# Design review: a minibinder against the Stage 0 sporulation protein A homolog

The target was the Stage 0 sporulation protein A homolog from Bacillota.

Target sequence: MIIVLDDHPIAREGLEAIIKMYKPQEDIVQAGTVEEAISIMETKKPDMVFVDINLGKESGFDFLEWLHSKKSEVKVLMITSSSSESDFLHARALGVDAYLLKDAFIDDIVYSLKVIERGGKFYSSDLVDQMGQLSEEEKLLETLTKRELEVLFFLNQGYSNAKIGEALFVSEGTVKKHISNLLGKLGLENRMEAGLFSSRNSEKLELMIQFGEETIREFSS

Starting binder sequence: SYMKRRYVNQLMEFFERMEGAHGATPSEKREMLKALIRFLQEFIKEYPDPDLEPFLEYLKELKEMYN

Here is the predicted structure of the unmutated complex.
């Protein structure tokens, strides 16, 4: 059976109709709030959940964090009304099974169901194209130490080496060493290029600093 | 909005493909039609559209054919 979590009745009915077109005998339970979805999870064992990111005053990420805390193996398909690179990176870091825009074609939604049923993952083709270049840069970010990530973050903020040293409680000479090391690891020639790299990757970088590299690996695996 | 009406049109197109492609059973067609009717009723309640009322009545009649 499948849970549909969205705070809008039209969205819940629309998703149910799409699912029924593909799986007419599927048992579907709708939830309008995170609390309702949790209640269903505690009393039933769904195979899949459809989750809207925006739930009024709540976030679909609140429900995903709860699923992770319970070590749930339920398949997660996120659907959102608008694209946001931050939300996409957050969902990917949490290891969701699919990520779609609500205005996606019905065929894309149905195809995502087929992919998930085979143990795959499905992200909207528009988002995959945007993230293709970032995928390679994300791998490079994983080679950086925590200090190098923090230094790279402050370069996007326009901090001087002295100001970075103050923020991180290290000498300016130590900051210069970190910059030199991260330039080598990222294949970049100068500080300006590092600032641009940091800007392109700012959301992933913030997640890696906030949750740590180990935490991101746990969600991804 | 225009996007929401486009969504309705896509659901109808999908239903027509499913009805014609693999001979869904009468029971399966009833379930698909029930879901589509509920969605359209909810849509019209929030976004009244006189062009959708004939469509809703068509779906209800079609559902009766599979009873």
């Amino acid at each position: 059976m499948i849970i549909v979590l969205d705070d809008h009745p039209i969205a819940r009915e629309g998703l149910e109709a799409i699912i029924k077109m593909y799986k007419p005998q599927e048992d579907i339970v709708q939830a309008g709030t995170v609390e309702e979805a949790i209640s269903i999870m505690e009393t039933k064992k769904p195979d899949m959940v459809f989750v809207d990111i925006n739930l009024g005053k709540e976030s679909g990420f609140d429900f995903l964090e709860w699923l992770h805390s319970k070590k749930s193996e339920v398949k997660v398909l996120m659907i959102t009304s608008s694209s946001s690179e931050s939300d996409f990176l957050h969902a990917r870091a949490l290891g969701v099974d699919a990520y779609l825009l609500k205005d996606a074609f019905i065929d894309d939604i149905v195809y995502s169901l087929k992919v998930i049923e085979r143990g795959g993952k499905f992200y909207s083709s528009d988002l995959v194209d945007q993230m293709g270049q970032l995928s390679e840069e994300e791998k490079l970010l994983e080679t950086l130490t925590k200090r190098e990530l923090e230094v790279l973050f402050f370069l996007n903020q326009g901090y001087s080496n002295a100001k970075i040293g103050e923020a991180l409680f290290v000498s300016e000479g130590t900051v210069k060493k970190h910059i030199s090391n991260l330039l080598g690891k990222l294949g970049l020639e100068n500080r300006m290029e590092a600032g641009l790299f940091s800007s392109r990757n700012s959301e992933k970088l913030e997640l890696m600093i906030q949750f740590g590299e180990e935490t991101i690996r746990e969600f991804s695996s | 909005s225009y996007m929401k009406r486009r969504y309705v049109n896509q659901l109808m197109e999908f239903f027509e493909r499913m009805e014609g492609a693999h001979g869904a059973t009468p029971s399966e067609k009833r379930e698909m039609l029930k879901a589509l009717i509920r969605f359209l009723q909810e849509f019209i309640k929030e976004y009244p559209d006189p062009d959708l009322e004939p469509f809703l009545e068509y779906l209800k009649e079609l559902k009766e054919m599979y009873n």

All structures and effects on binding described here came from computational prediction, not laboratory measurement.

## The middle of binder helix 2

Modeling suggested that, on mutating alanine 35 to glutamate, the binder lost much of its affinity. In the starting design, the initial reference, Ala35 sat against the target's Ala17 and Lys20. The mutant could not be placed reliably, perhaps because a long, charged side chain did not fit so close to the target helix.

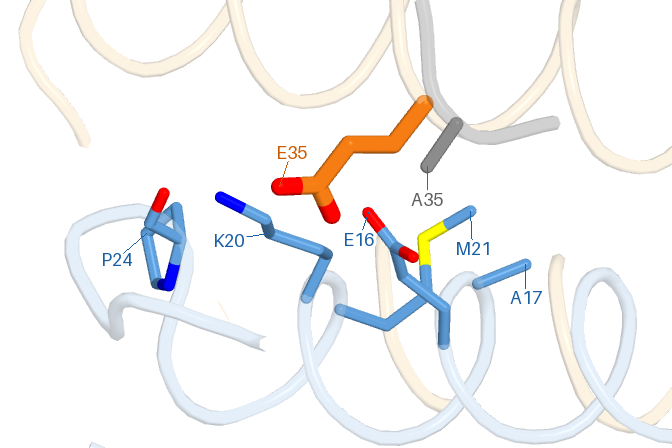
Alanine 35 to glutamate, overlaid on the reference pose, with the old side chain gray, the new one orange and target residues, including Ala17 and Lys20, blue. Here and below, any dashes link polar atoms that lie close in one sampled model; the text goes by what most predictions agree on, which may be fewer bonds.

The leucine 36 to methionine mutant was scored as inconsequential for predicted binding and was not kept. Leu36 rested against the target's Met21, whereas methionine only grazed it, suggesting that close packing here mattered little.

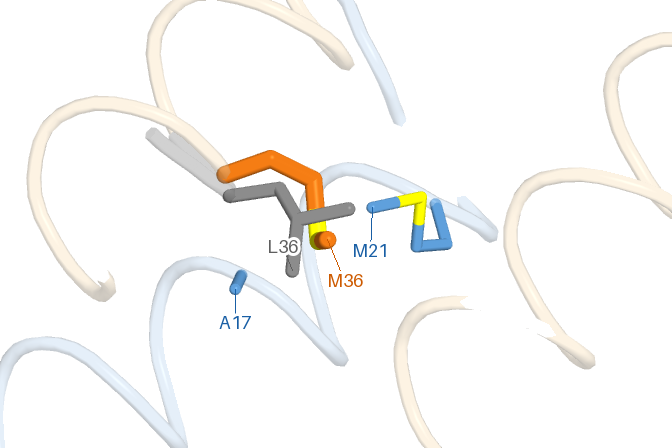
Leucine 36 to methionine, beside target Ala17 and Met21.

Benchmarked against the reference, the phenylalanine 39 to tyrosine mutant ranked far lower for predicted binding. Phe39 lay over the target's Ile10, Glu13 and Gly14, where glycine's lack of a side chain left room for a ring. No dependable pose emerged with tyrosine, whose hydroxyl may have been crowded or buried without a partner.

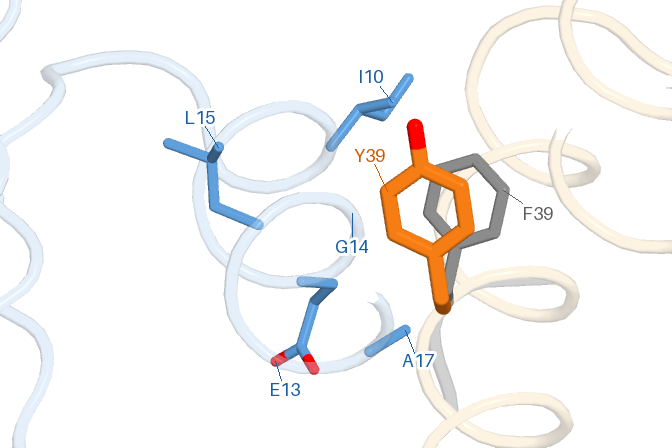
Phenylalanine 39 to tyrosine, overlaid on the reference pose near target Ile10, Glu13 and Gly14.

Mutating leucine 36 to valine and phenylalanine 39 to serine appeared to leave predicted affinity far lower. The original pair covered the target's Met21 and the patch around Gly14. Shrinking both probably removed nonpolar packing, although the mutant's placement was uncertain and neither mutation was tested alone.

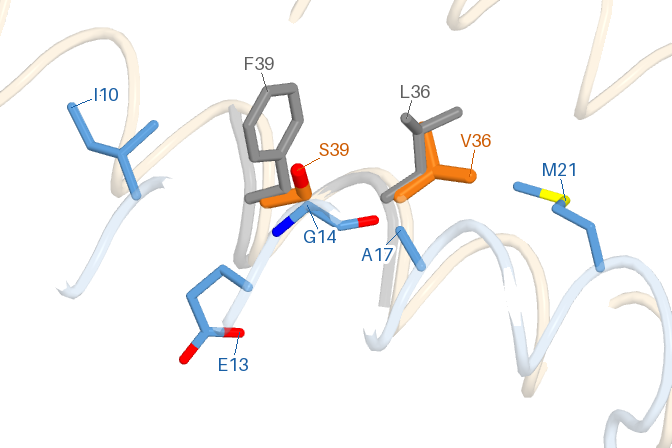
Leucine 36 to valine and phenylalanine 39 to serine, overlaid on the reference pose near target Gly14 and Met21.

Alanine 35 to leucine with phenylalanine 39 to glutamine was evaluated next, and the prediction was strongly unfavorable. No trustworthy complex was obtained. Added bulk against the target's Ala17 and Lys20, a polar amide replacing the ring over Gly14, or both could have been responsible.

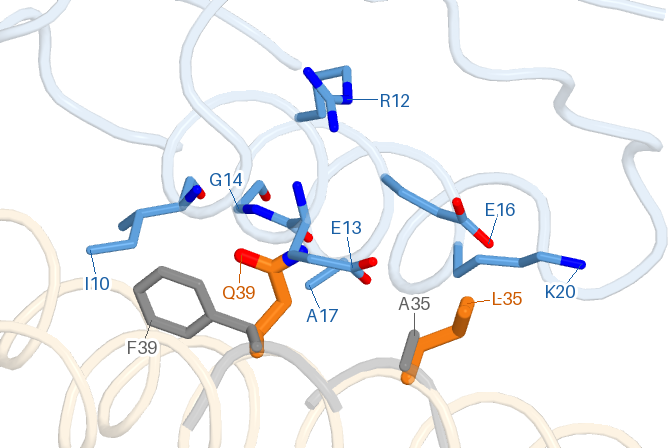
Alanine 35 to leucine and phenylalanine 39 to glutamine, overlaid on the reference pose near target Gly14, Ala17 and Lys20.

## Binder helix 1 and the flanks of helix 2

With arginine 17 to leucine and glutamate 31 to isoleucine, computed affinity decreased relative to the reference. Arg17 had formed a salt bridge with the target's Asp107, while Glu31 paired with its Lys20 and touched Pro24. The new geometry was uncertain, but neither hydrophobic replacement could supply a charge, a plausible reason for the loss.

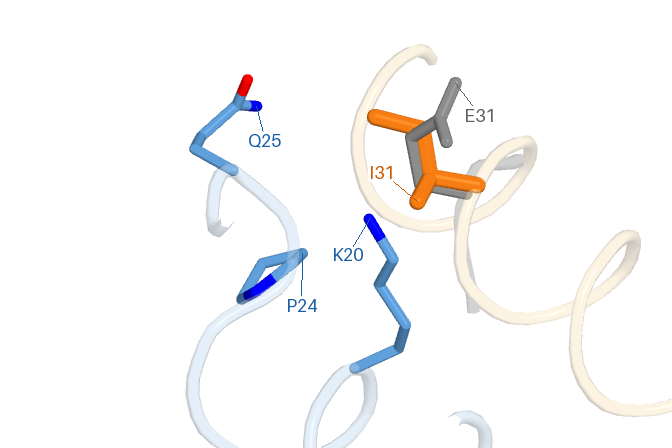
Glutamate 31 to isoleucine, beside target Lys20, Pro24 and Gln25.

Modeling suggested that the binder lost affinity on mutating arginine 17 to tyrosine and alanine 35 to isoleucine. This removed the charge facing the target's Asp107 and put a branched side chain where alanine had met Ala17 and Lys20. Either could have hurt, and no reliable pose was available to clarify this.

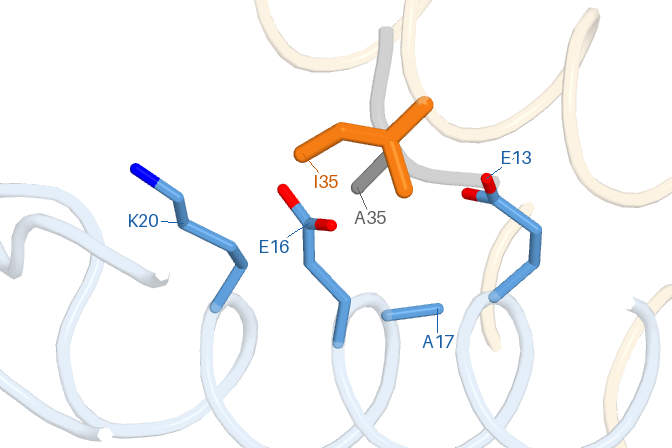
Alanine 35 to isoleucine, beside target Glu13, Glu16, Ala17 and Lys20.

The mutant combining tyrosine 7 to isoleucine and glutamine 10 to tryptophan was scored as detrimental to predicted binding. Tyr7 had contacted the target's Ile18, and Gln10 its Phe105 and Ile106. The mutant had no well-defined position; losing the ring at 7 or accommodating a large indole at 10 may have disturbed the fit.

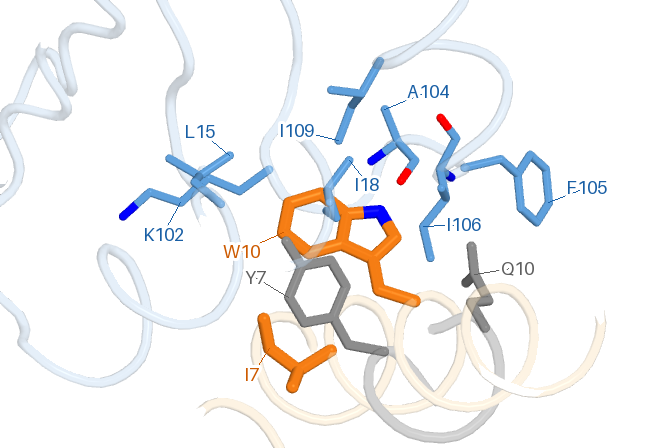
Tyrosine 7 to isoleucine and glutamine 10 to tryptophan, overlaid on the reference pose near target Ile18, Phe105 and Ile106.

Against the reference, phenylalanine 15 to leucine with glutamate 46 to arginine ranked far lower for modeled binding. Phe15 had leaned on the target's Met21, and Glu46 on its Ile10. Without a credible mutant pose, these contacts did not explain the size of the drop.

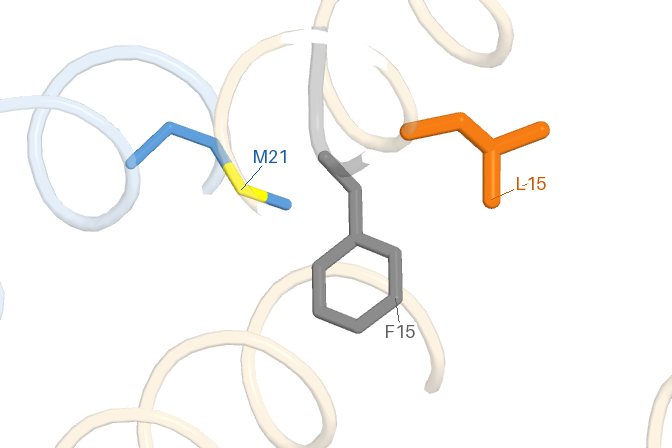
Phenylalanine 15 to leucine, overlaid on the reference pose near target Met21.

Phenylalanine 14 to leucine together with arginine 38 to lysine appeared to leave predicted affinity higher, and this mutant became the reference. Leu14 kept the ring's contacts with the target's Met21, Ile106 and Val110. Lys38 rested against the target's Glu13 but lacked arginine's salt bridges to Glu13 and Glu16. Leucine may have fitted the hydrophobic patch more comfortably, but the gain could not be assigned to either mutation.

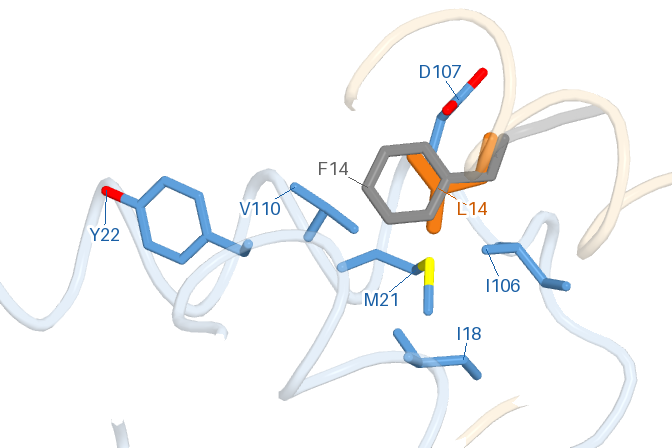
Phenylalanine 14 to leucine, beside target Met21, Ile106 and Val110.

## The patch around target Glu13

Phenylalanine 39 to asparagine was evaluated on this new reference, and the predicted effect was strongly unfavorable. Phe39 had covered the target's Glu13 and Gly14, whereas the mutant found no convincing placement. A short polar amide was probably a poor substitute for a broad nonpolar face.

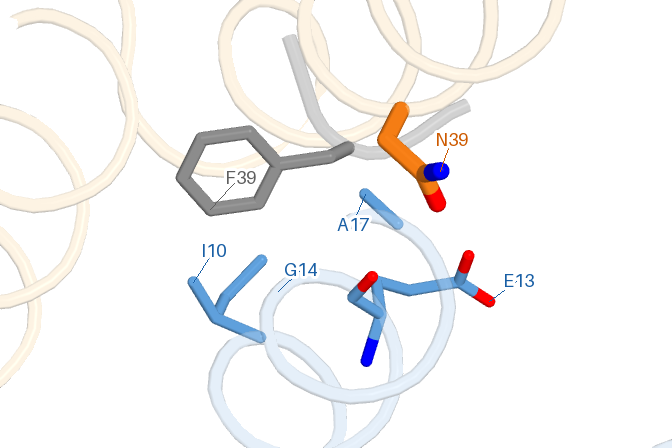
Phenylalanine 39 to asparagine, beside target Ile10, Glu13, Gly14 and Ala17.

With glutamate 42 to phenylalanine, computed affinity roughly matched the reference, which was retained. The ring preserved the contact with the target's Glu13 and also reached Pro9, so extra hydrophobic surface here apparently bought little.

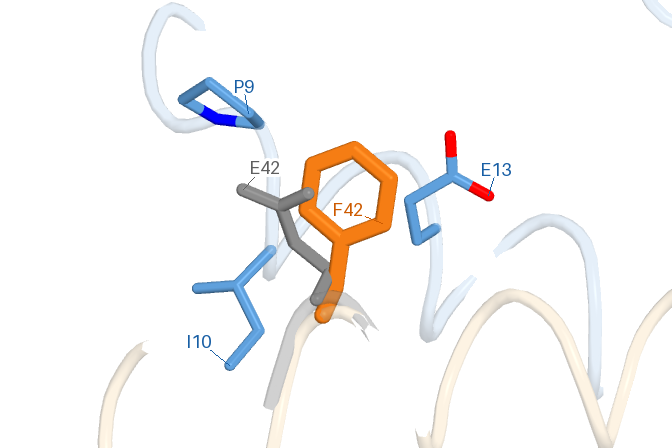
Glutamate 42 to phenylalanine, beside target Pro9, Ile10 and Glu13.

Modeling suggested that mutating phenylalanine 39 to leucine cost the binder much of its affinity. The ring's packing on the target's Glu13 and Gly14 gave way to an uncertain pose. Hydrophobicity alone seemed insufficient, pointing to a need for phenylalanine's size and flat shape.

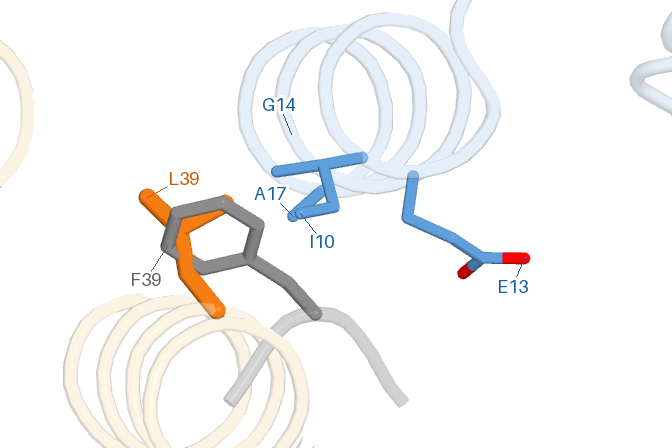
Phenylalanine 39 to leucine, beside target Ile10, Glu13, Gly14 and Ala17.

## The surface around target Ile18 and Ile106

The glutamine 10 to tyrosine mutant was scored as highly beneficial for predicted binding and became the reference. Gln10 had touched the target's Phe105 and Ile106 and hydrogen-bonded to the Ile106 backbone. Tyr10 instead packed against Ile18 and Ile106 and hydrogen-bonded to the backbone of Lys102 and Ala104. Tyrosine probably suited this spot by offering a ring to the isoleucines and a hydroxyl to the loop.

Nearby contacts shifted too. The binder's Tyr2 gained packing and a hydrogen bond with the target's Asp103, and Arg6 bonded to that residue's backbone. The binder's Tyr7 lost contact with target Ile18 and Ile106, as did Leu11 with target Ala17.

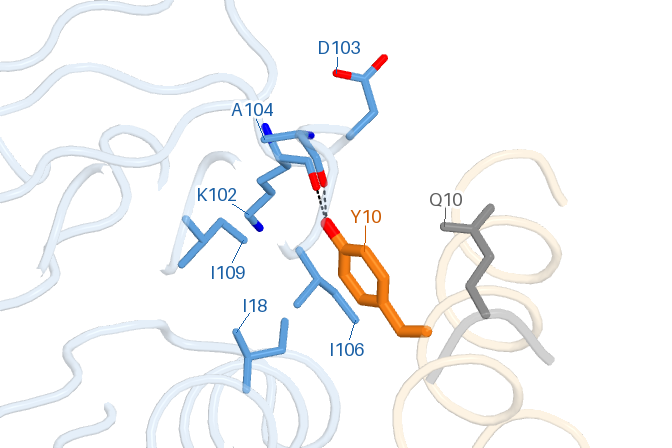
Glutamine 10 to tyrosine, with the old binder overlaid on the new pose near target Ile18, Lys102, Ala104 and Ile106.

Benchmarked against that reference, leucine 14 to isoleucine with glutamate 46 to valine ranked about equally for predicted binding and was not kept. Ile14 retained contacts with the target's Ala17, Ile18 and Met21 but lost Ile106. Val46 settled against the target's Ile10, which glutamate had only brushed. The effects may have been small or may have canceled.

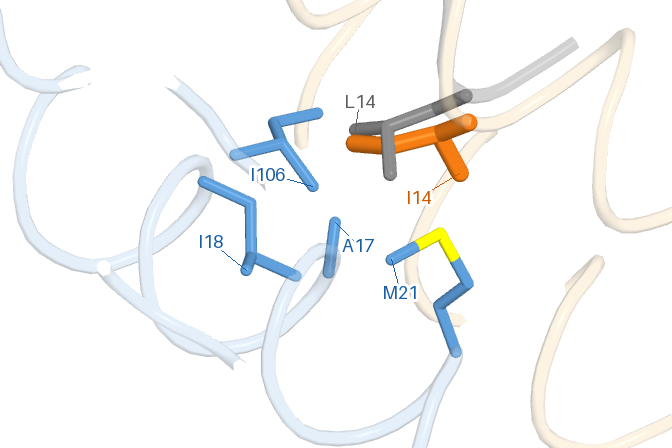
Leucine 14 to isoleucine, beside target Ala17, Ile18, Met21 and Ile106.

## The whole interface

The best design carried glutamine 10 to tyrosine, phenylalanine 14 to leucine and arginine 38 to lysine. It ranked far above the start for predicted binding, with a confidently modeled interface.

Final binder sequence: SYMKRRYVNYLMELFERMEGAHGATPSEKREMLKALIKFLQEFIKEYPDPDLEPFLEYLKELKEMYN

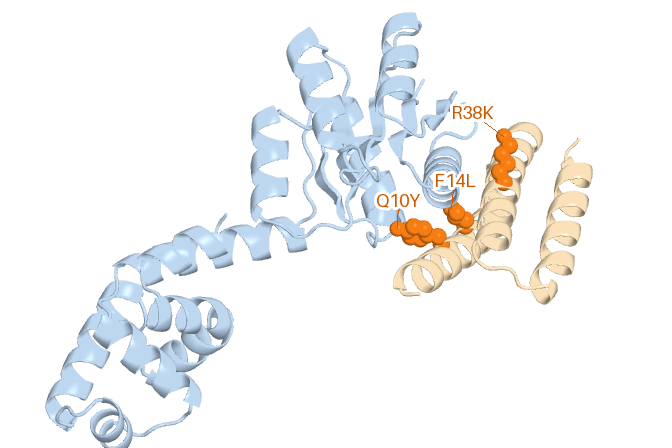
The final complex, with the target pale blue, the binder pale orange and side chains differing from the start as orange spheres.

On binder helix 1, the predictions favored tyrosine at 10, linking the target's Ile18 and Ile106 to its loop backbone. Leucine suited position 14, against target Ala17, Ile18, Met21 and Ile106, although it arrived together with Lys38, which lay outside the final interface.

On helix 2, they favored phenylalanine at 39 over the target's Gly14, and a small alanine at 35 against Ala17 and Lys20. Every mutant replacing either fared worse, even with tyrosine or leucine at 39. Methionine at 36 and phenylalanine at 42 were tolerated without benefit.

On the weaker evidence of paired mutations, the predictions also favored keeping Arg17 and Glu31 opposite the target's Asp107 and Lys20. The changes to avoid were removing those charges, adding bulk or negative charge at 35, and replacing the ring at 39.